# Side-chain changes in a minibinder for a plant autophagy-related protein

The starting design is a 69-residue minibinder that lays its N-terminal loop along a target strand and rests two helices on the neighbouring surface. The target is an autophagy-related protein from Brassicaceae. All structures and binding outcomes here are computed predictions, not laboratory measurements.

Target: MGIVVKSFKDQFSSDERLKESSNIIAKYPDRVPVIIEKYSNADLPDMEKSKFLVPRDMTVGHFIHMLSNRLQLDPSKALFVFVQNTLPQTAARMDSLYNTFKEEDGFLYMTYSTEKTFG

Starting design: DEWEGEDTEADLRMWIGFYYVSIQKFRRALRRAGPGERAFKRAELRYSRRSYREYKRKLREYLRRARQQ

Computed backbone of the complex, before any changes:
Amino acid sequence: MGIVVKSFKDQFSSDERLKESSNIIAKYPDRVPVIIEKYSNADLPDMEKSKFLVPRDMTVGHFIHMLSNRLQLDPSKALFVFVQNTLPQTAARMDSLYNTFKEEDGFLYMTYSTEKTFG
Amino acid sequence: DEWEGEDTEADLRMWIGFYYVSIQKFRRALRRAGPGERAFKRAELRYSRRSYREYKRKLREYLRRARQQ
Repeated sequence: MGIVVKSFKDQFSSDERLKESSNIIAKYPDRVPVIIEKYSNADLPDMEKSKFLVPRDMTVGHFIHMLSNRLQLDPSKALFVFVQNTLPQTAARMDSLYNTFKEEDGFLYMTYSTEKTFG
Repeated sequence: DEWEGEDTEADLRMWIGFYYVSIQKFRRALRRAGPGERAFKRAELRYSRRSYREYKRKLREYLRRARQQ
């Protein structure tokens, strides 16, 4: 039996999402709001939470490492995290990624997968 | 609906543990780094140490405020 999991954009209107991102940024100005979702065909666990407050100066590499721990992945399991079908550089800062790729609702959207070529 | 990474006690302890492990990881990575990688690995280590200290400070403040209740 499969459970259909609605995406964050399917669950909330554009206005609701913008209000939430604005409020959380005001509360935590040292963070950026990120939505992390699984690529639908990926053989990986579902993330328990999709909304992440990520320190602005965290590197992409640190963030991927944290996600891997959250998914309880074996060290040998590859995890690829995408922004708009592009693999970000692991040395990039999350605030740079956010400023470049945030959507009009104020969120940075990222997708995780086992493969680096989808997208 | 819940946020990962807010400043709750559970999240602060989670970040402290994460950065502690990251410090060890990047110390080892820096020892193994080639010339083209050293600056990046050093920056990663410096970031992890700074973040570890910041989250420990936040946890101490959180616990101090809880004690005043």

In the binder's loop, W3 nestles among target I24, P33, L53 and F107, E4 pairs its backbone with target K51 and L53, and E6 and D7 form salt bridges with target K27 and R31. From the first helix, W15, F18 and Y19 cover a patch around target M58, H62 and M66. Every change below is to the binder, and each variant is compared with the running best.

## 1. E6Q+F18Y

Consider E6Q+F18Y. Does it raise, lower or preserve binding? It lowers predicted binding. Q6 lacks the charge that pairs E6 with target K27, while Y18 adds a hydroxyl to a ring lying against target H62, H65 and M66. Either could hurt, but the variant cannot be placed reliably on the target.

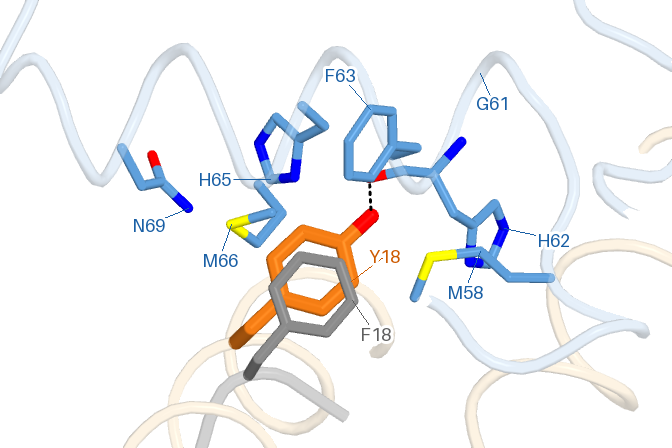
F18Y near target H62, H65 and M66, with the old side chain gray, the new one orange and target residues blue. Here and below, any dashes link polar atoms that lie close in one sampled model; the description keeps to bonds found in a majority of the models.

## 2. W3R+E6K

Is binding better after W3R+E6K? No, it is predicted to be worse. Arginine brings charge to W3's largely hydrophobic pocket, and K6 reverses the charge facing target K27. Both are plausible penalties, though the new contacts are uncertain.

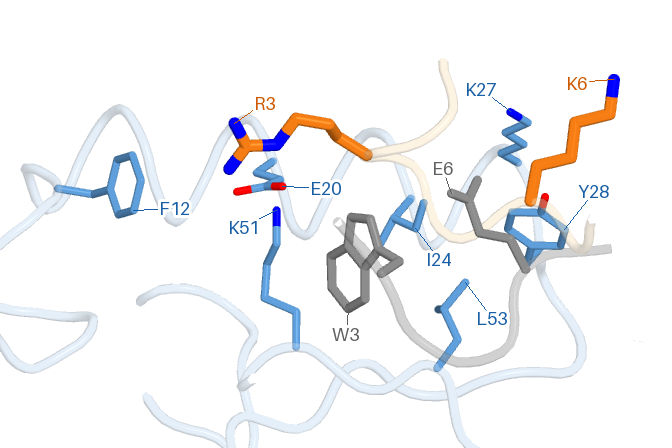
W3R+E6K laid onto the earlier pose, near target E20, I24 and K27.

## 3. W3V+F40Y

How would W3V+F40Y change engagement with the target? It weakens the modelled engagement. Valine probably underfills the pocket and cannot replace W3's hydrogen bond to target E20. Y40 alters a ring touching target A91, and no dependable pose emerges to separate the effects.

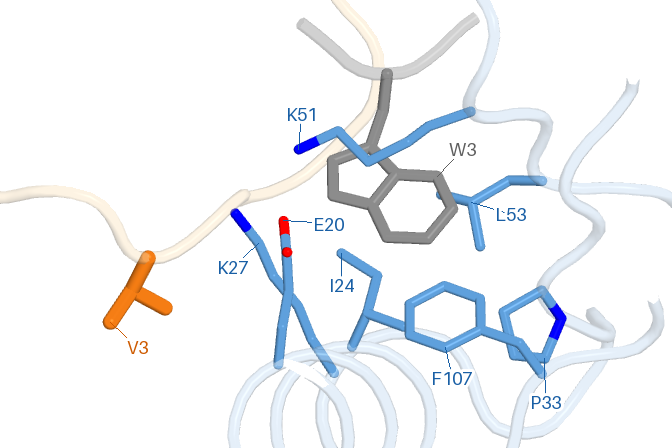
W3V laid onto the earlier pose, among target I24, P33, L53 and F107.

## 4. E4F+K25Y

Is E4F+K25Y worth making? Probably, yes: a gain in binding is predicted. F4 keeps the backbone pairing and the contact with target F52, gives up salt bridges to target K49 and R70, and reaches M66. Binder K25 grazes target H65, whereas Y25 has no consistent partner here. Added hydrophobic contact may help, but neither change is isolated. Both enter the running best.

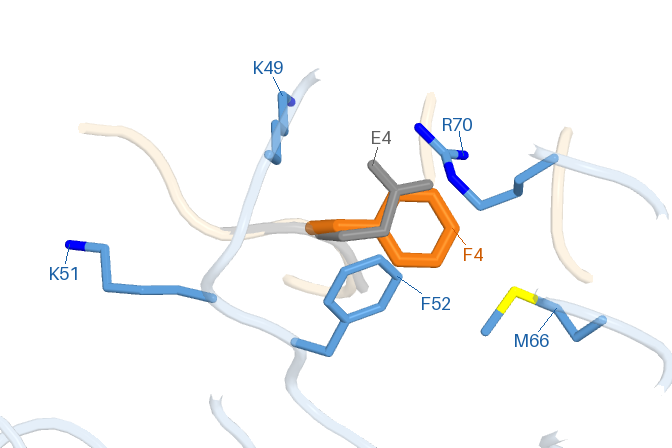
E4F beside target K49, F52, M66 and R70.

## 5. W3I+F4E+Y47A

If W3I+F4E+Y47A were made, would binding suffer? Yes, predicted binding falls sharply. The variant removes the pocket-filling indole, the ring against target F52, and a tyrosine that hydrogen-bonds to target D57. Its placement is uncertain, so the blame cannot be divided.

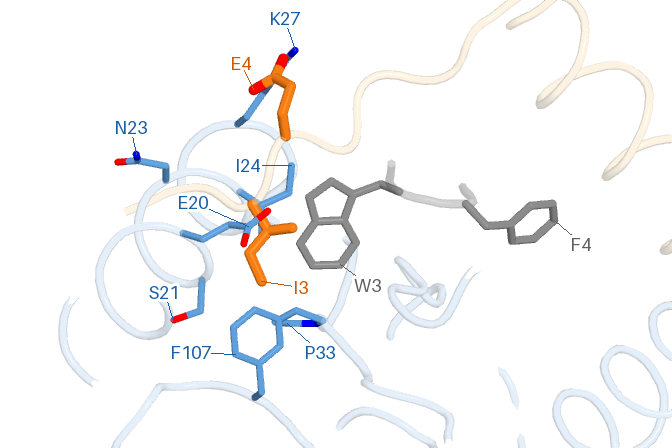
W3I+F4E laid onto the earlier pose, with target E20, I24 and F107.

## 6. E6R+K58Y

Does E6R+K58Y raise, lower or preserve binding? The prediction is lower binding. The original residues form salt bridges, E6 with target K27 and K58 with target D30. Neither replacement has the matching charge, a likely cost, although the new geometry is unresolved.

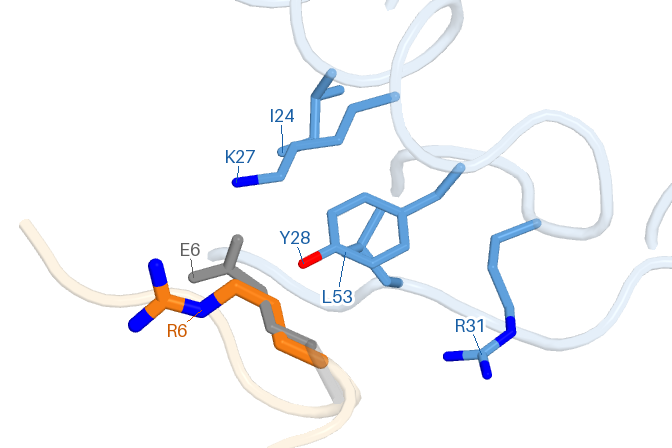
E6R near target K27, Y28 and R31.

## 7. F4L+E44A

Is binding better after F4L+E44A? No, predicted binding is about the same, and the running best stands. L4 retains the backbone pairing and contact with target F52 and R70. A44 loses hydrogen bonds to target T59 and H62, which suggests they are dispensable here, unless the two changes offset each other.

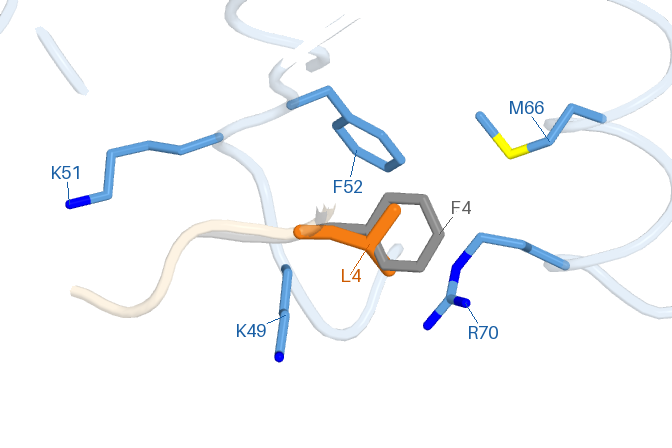
F4L beside target K49, F52 and R70.

## 8. F4E+D7Y

How would F4E+D7Y affect engagement? Modelled engagement becomes far weaker, with no trustworthy pose. Y7 cannot keep D7's salt bridge to target R31. Since glutamate at position 4 fits in the starting design, D7Y is a reasonable suspect, but it is not tested alone.

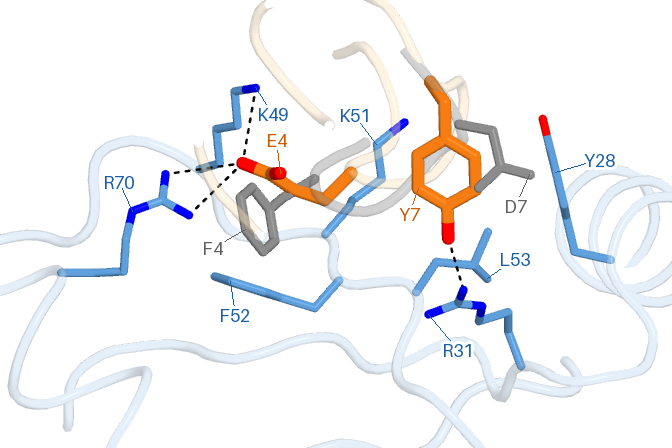
F4E+D7Y with target Y28, R31, F52 and R70.

## 9. G5D+E44F

Is G5D+E44F worth making? Probably not; binding is predicted to drop steeply. G5 hydrogen-bonds through its backbone to target R31, and a side chain might crowd that stretch. F44 cannot reproduce the hydrogen bonds to target T59 and H62. Without a reliable pose, both explanations are tentative.

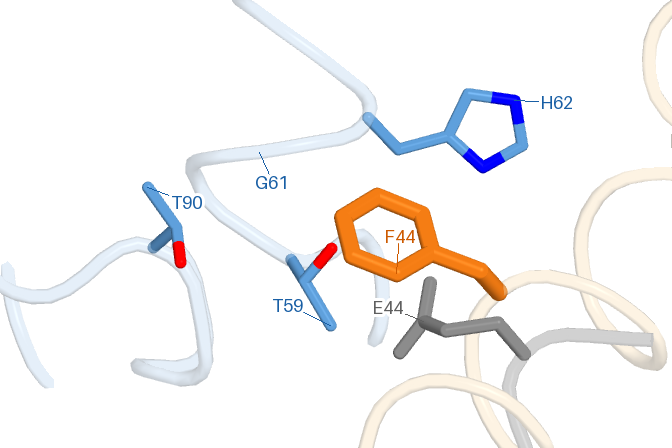
E44F near target T59 and H62.

## 10. F4L+Y47H

Would binding suffer with F4L+Y47H? Yes, it is predicted to. L4 makes the same contacts as in variant 7. H47 loses the tyrosine's hydrogen bond to target D57 and its contact with M58, only brushing D57 and H62. That points toward position 47 as the cause.

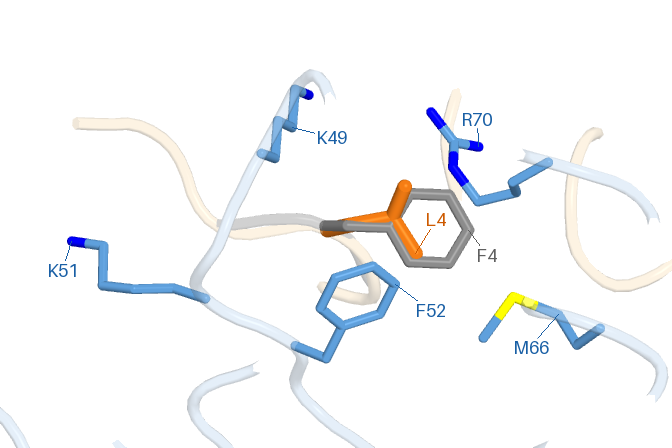
F4L with target K49, F52 and R70.

## 11. W3Q+F26S

Consider W3Q+F26S. Does binding rise, fall or hold? Predicted binding falls a long way. Smaller polar groups replace the tryptophan in the pocket and the ring against target H62. Lost hydrophobic burial is a likely reason, though where the variant sits is unclear.

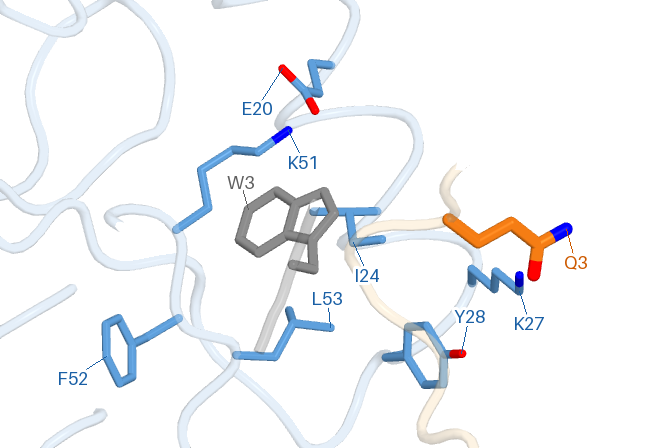
W3Q laid onto the earlier pose, near target E20, I24 and L53.

## 12. M14E+G17A+F18M

Is binding better after M14E+G17A+F18M? Yes, it is predicted to be far better. E14 turns a glancing contact with target R70 into a salt bridge. Flexible M18 lies against target M66 and R70, where F18 covers H62, H65 and M66. Position 17 has no lasting target contact before or after, but alanine may steady the helix.

Elsewhere, binder Y19 reaches target H62, W3 gains a backbone hydrogen bond to target K49, and F4 leaves target M66. The three changes share the credit and join the running best.

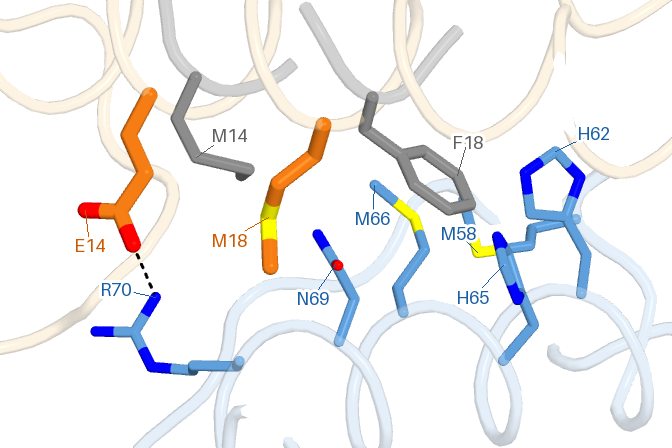
F18M and M14E near target H62, M66 and R70.

## 13. D1E+S22Y+F40Y

How would D1E+S22Y+F40Y change engagement? It greatly weakens predicted engagement. E1 loses a backbone hydrogen bond to target K51, and Y40 leaves target A91. S22 hydrogen-bonds to target H62; Y22 bonds to that residue's backbone and reaches H65. Binder D7 also parts from target Y28, so the added bulk may shift the binder.

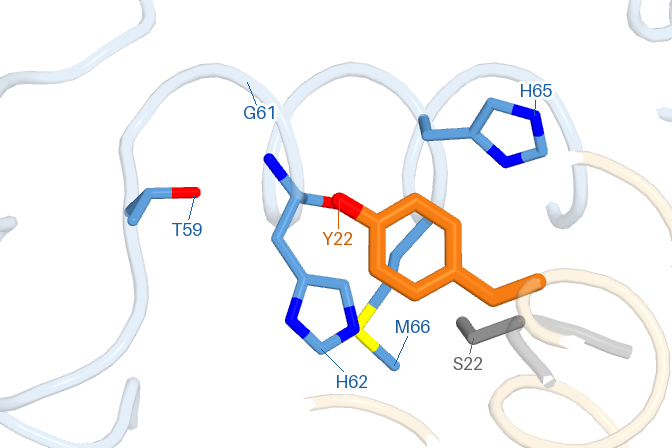
S22Y beside target H62 and H65.

## 14. F4E+Y19F

Is F4E+Y19F worthwhile? Probably, yes: stronger binding is predicted. E4 keeps the backbone pairing, touches target K49 and restores the salt bridge to target R70. F19 still meets target M58 and H62, so the hydroxyl seems unnecessary. Binder Y47 gains a hydrogen bond to the target M58 backbone, while E44 loses one to target H62.

This becomes the running best. Position 4 has now changed in both directions within improved variants, so its preference may depend on context, or the accompanying changes may supply the gains.

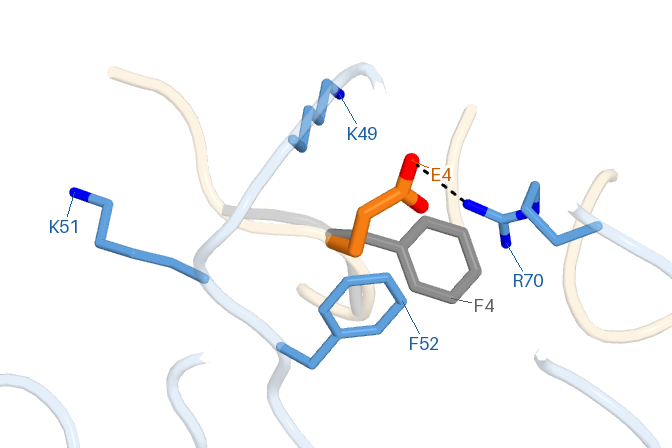
F4E beside target K49, F52 and R70.

## 15. E2D+W3Y+F26G

If E2D+W3Y+F26G were made, would binding suffer? Yes, a large loss is predicted. Y3 keeps the hydrogen bond to target E20 but misses P33 and F107, apparently filling less of the pocket. D2 switches its salt bridge from target K49 to K51, and G26 loses target H62. Binder E6 also gives up its bonds to target K27 and Y28.

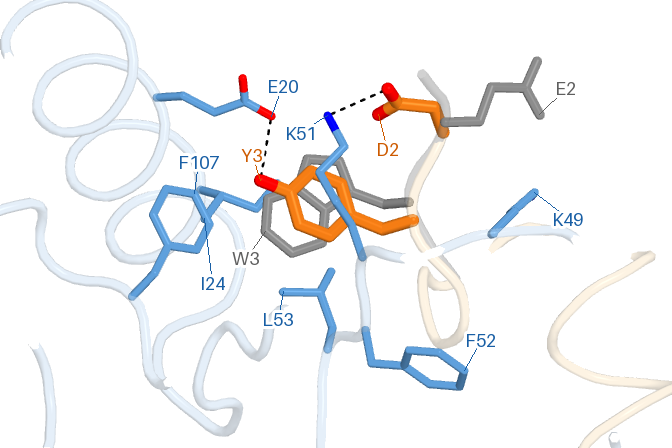
W3Y and E2D with target E20, K49, K51 and F107.

## 16. E14K+V21I

Does E14K+V21I raise, lower or preserve binding? It roughly preserves predicted binding and is not carried forward. I21, like valine, only skims target H65 and N69. K14 trades a salt bridge for a positive charge near target K49 and R70. The contacts do not explain this tolerance, which cautions against crediting variant 12's gain to that bridge.

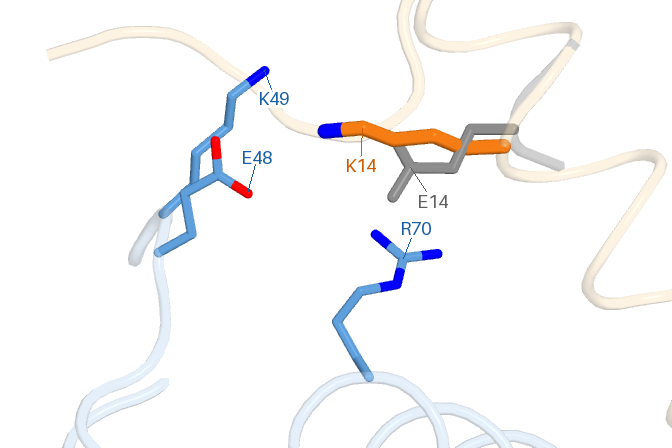
E14K near target E48, K49 and R70.

## 17. V21S+E44Q+S48H

Is binding better after V21S+E44Q+S48H? No, it is predicted to be far worse. S21 gains a hydrogen bond to target H65, and Q44 and H48 both bond to target H62. However, position 44 leaves target T59, and binder F19 loses target H62. The new polar contacts may displace more useful ones.

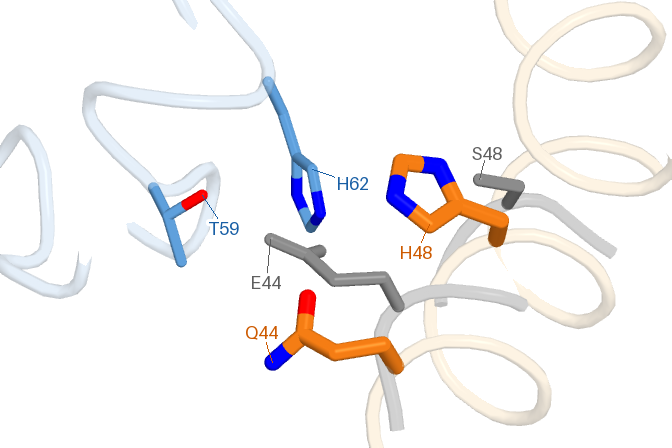
E44Q and S48H beside target T59 and H62.

## The resulting design and what the target wants

The overall best is variant 14, predicted to bind far better than the start, with a confidently modelled interface. It carries M14E+G17A+F18M+Y19F+K25Y, with glutamate back at position 4 and Y25 now resting against target H65.

Final design: DEWEGEDTEADLREWIAMFYVSIQYFRRALRRAGPGERAFKRAELRYSRRSYREYKRKLREYLRRARQQ

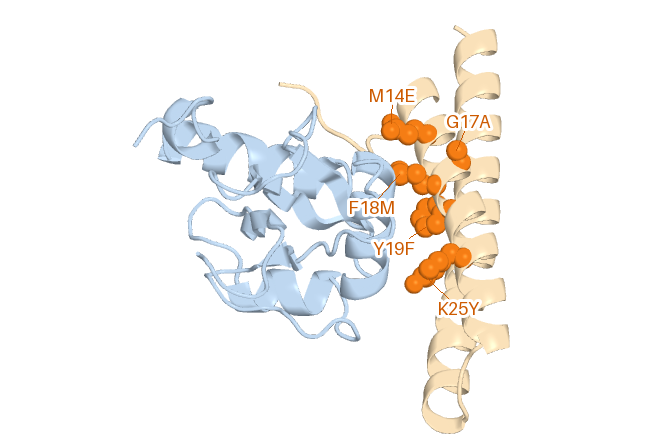
The final complex, with the target pale blue, the binder pale orange and side chains that differ from the start as orange spheres.

The predictions favor a binder loop with tryptophan at position 3, glycine at 5, and acidic residues at 6 and 7 facing target K27 and R31. Position 4 pairs through its backbone and accommodates glutamate, phenylalanine or leucine. On the helices, they favor hydrophobic W15, M18, F19 and F26 over target M58, H62 and M66, a small residue at 22, and tyrosine at 47 beside target D57. Charge at 14 appears less important.

Because the changes come in groups, these preferences are inferences. The predictions argue against replacing W3, removing the negative charges at 6 and 7, shrinking Y47, or crowding target H62, even when doing so adds hydrogen bonds.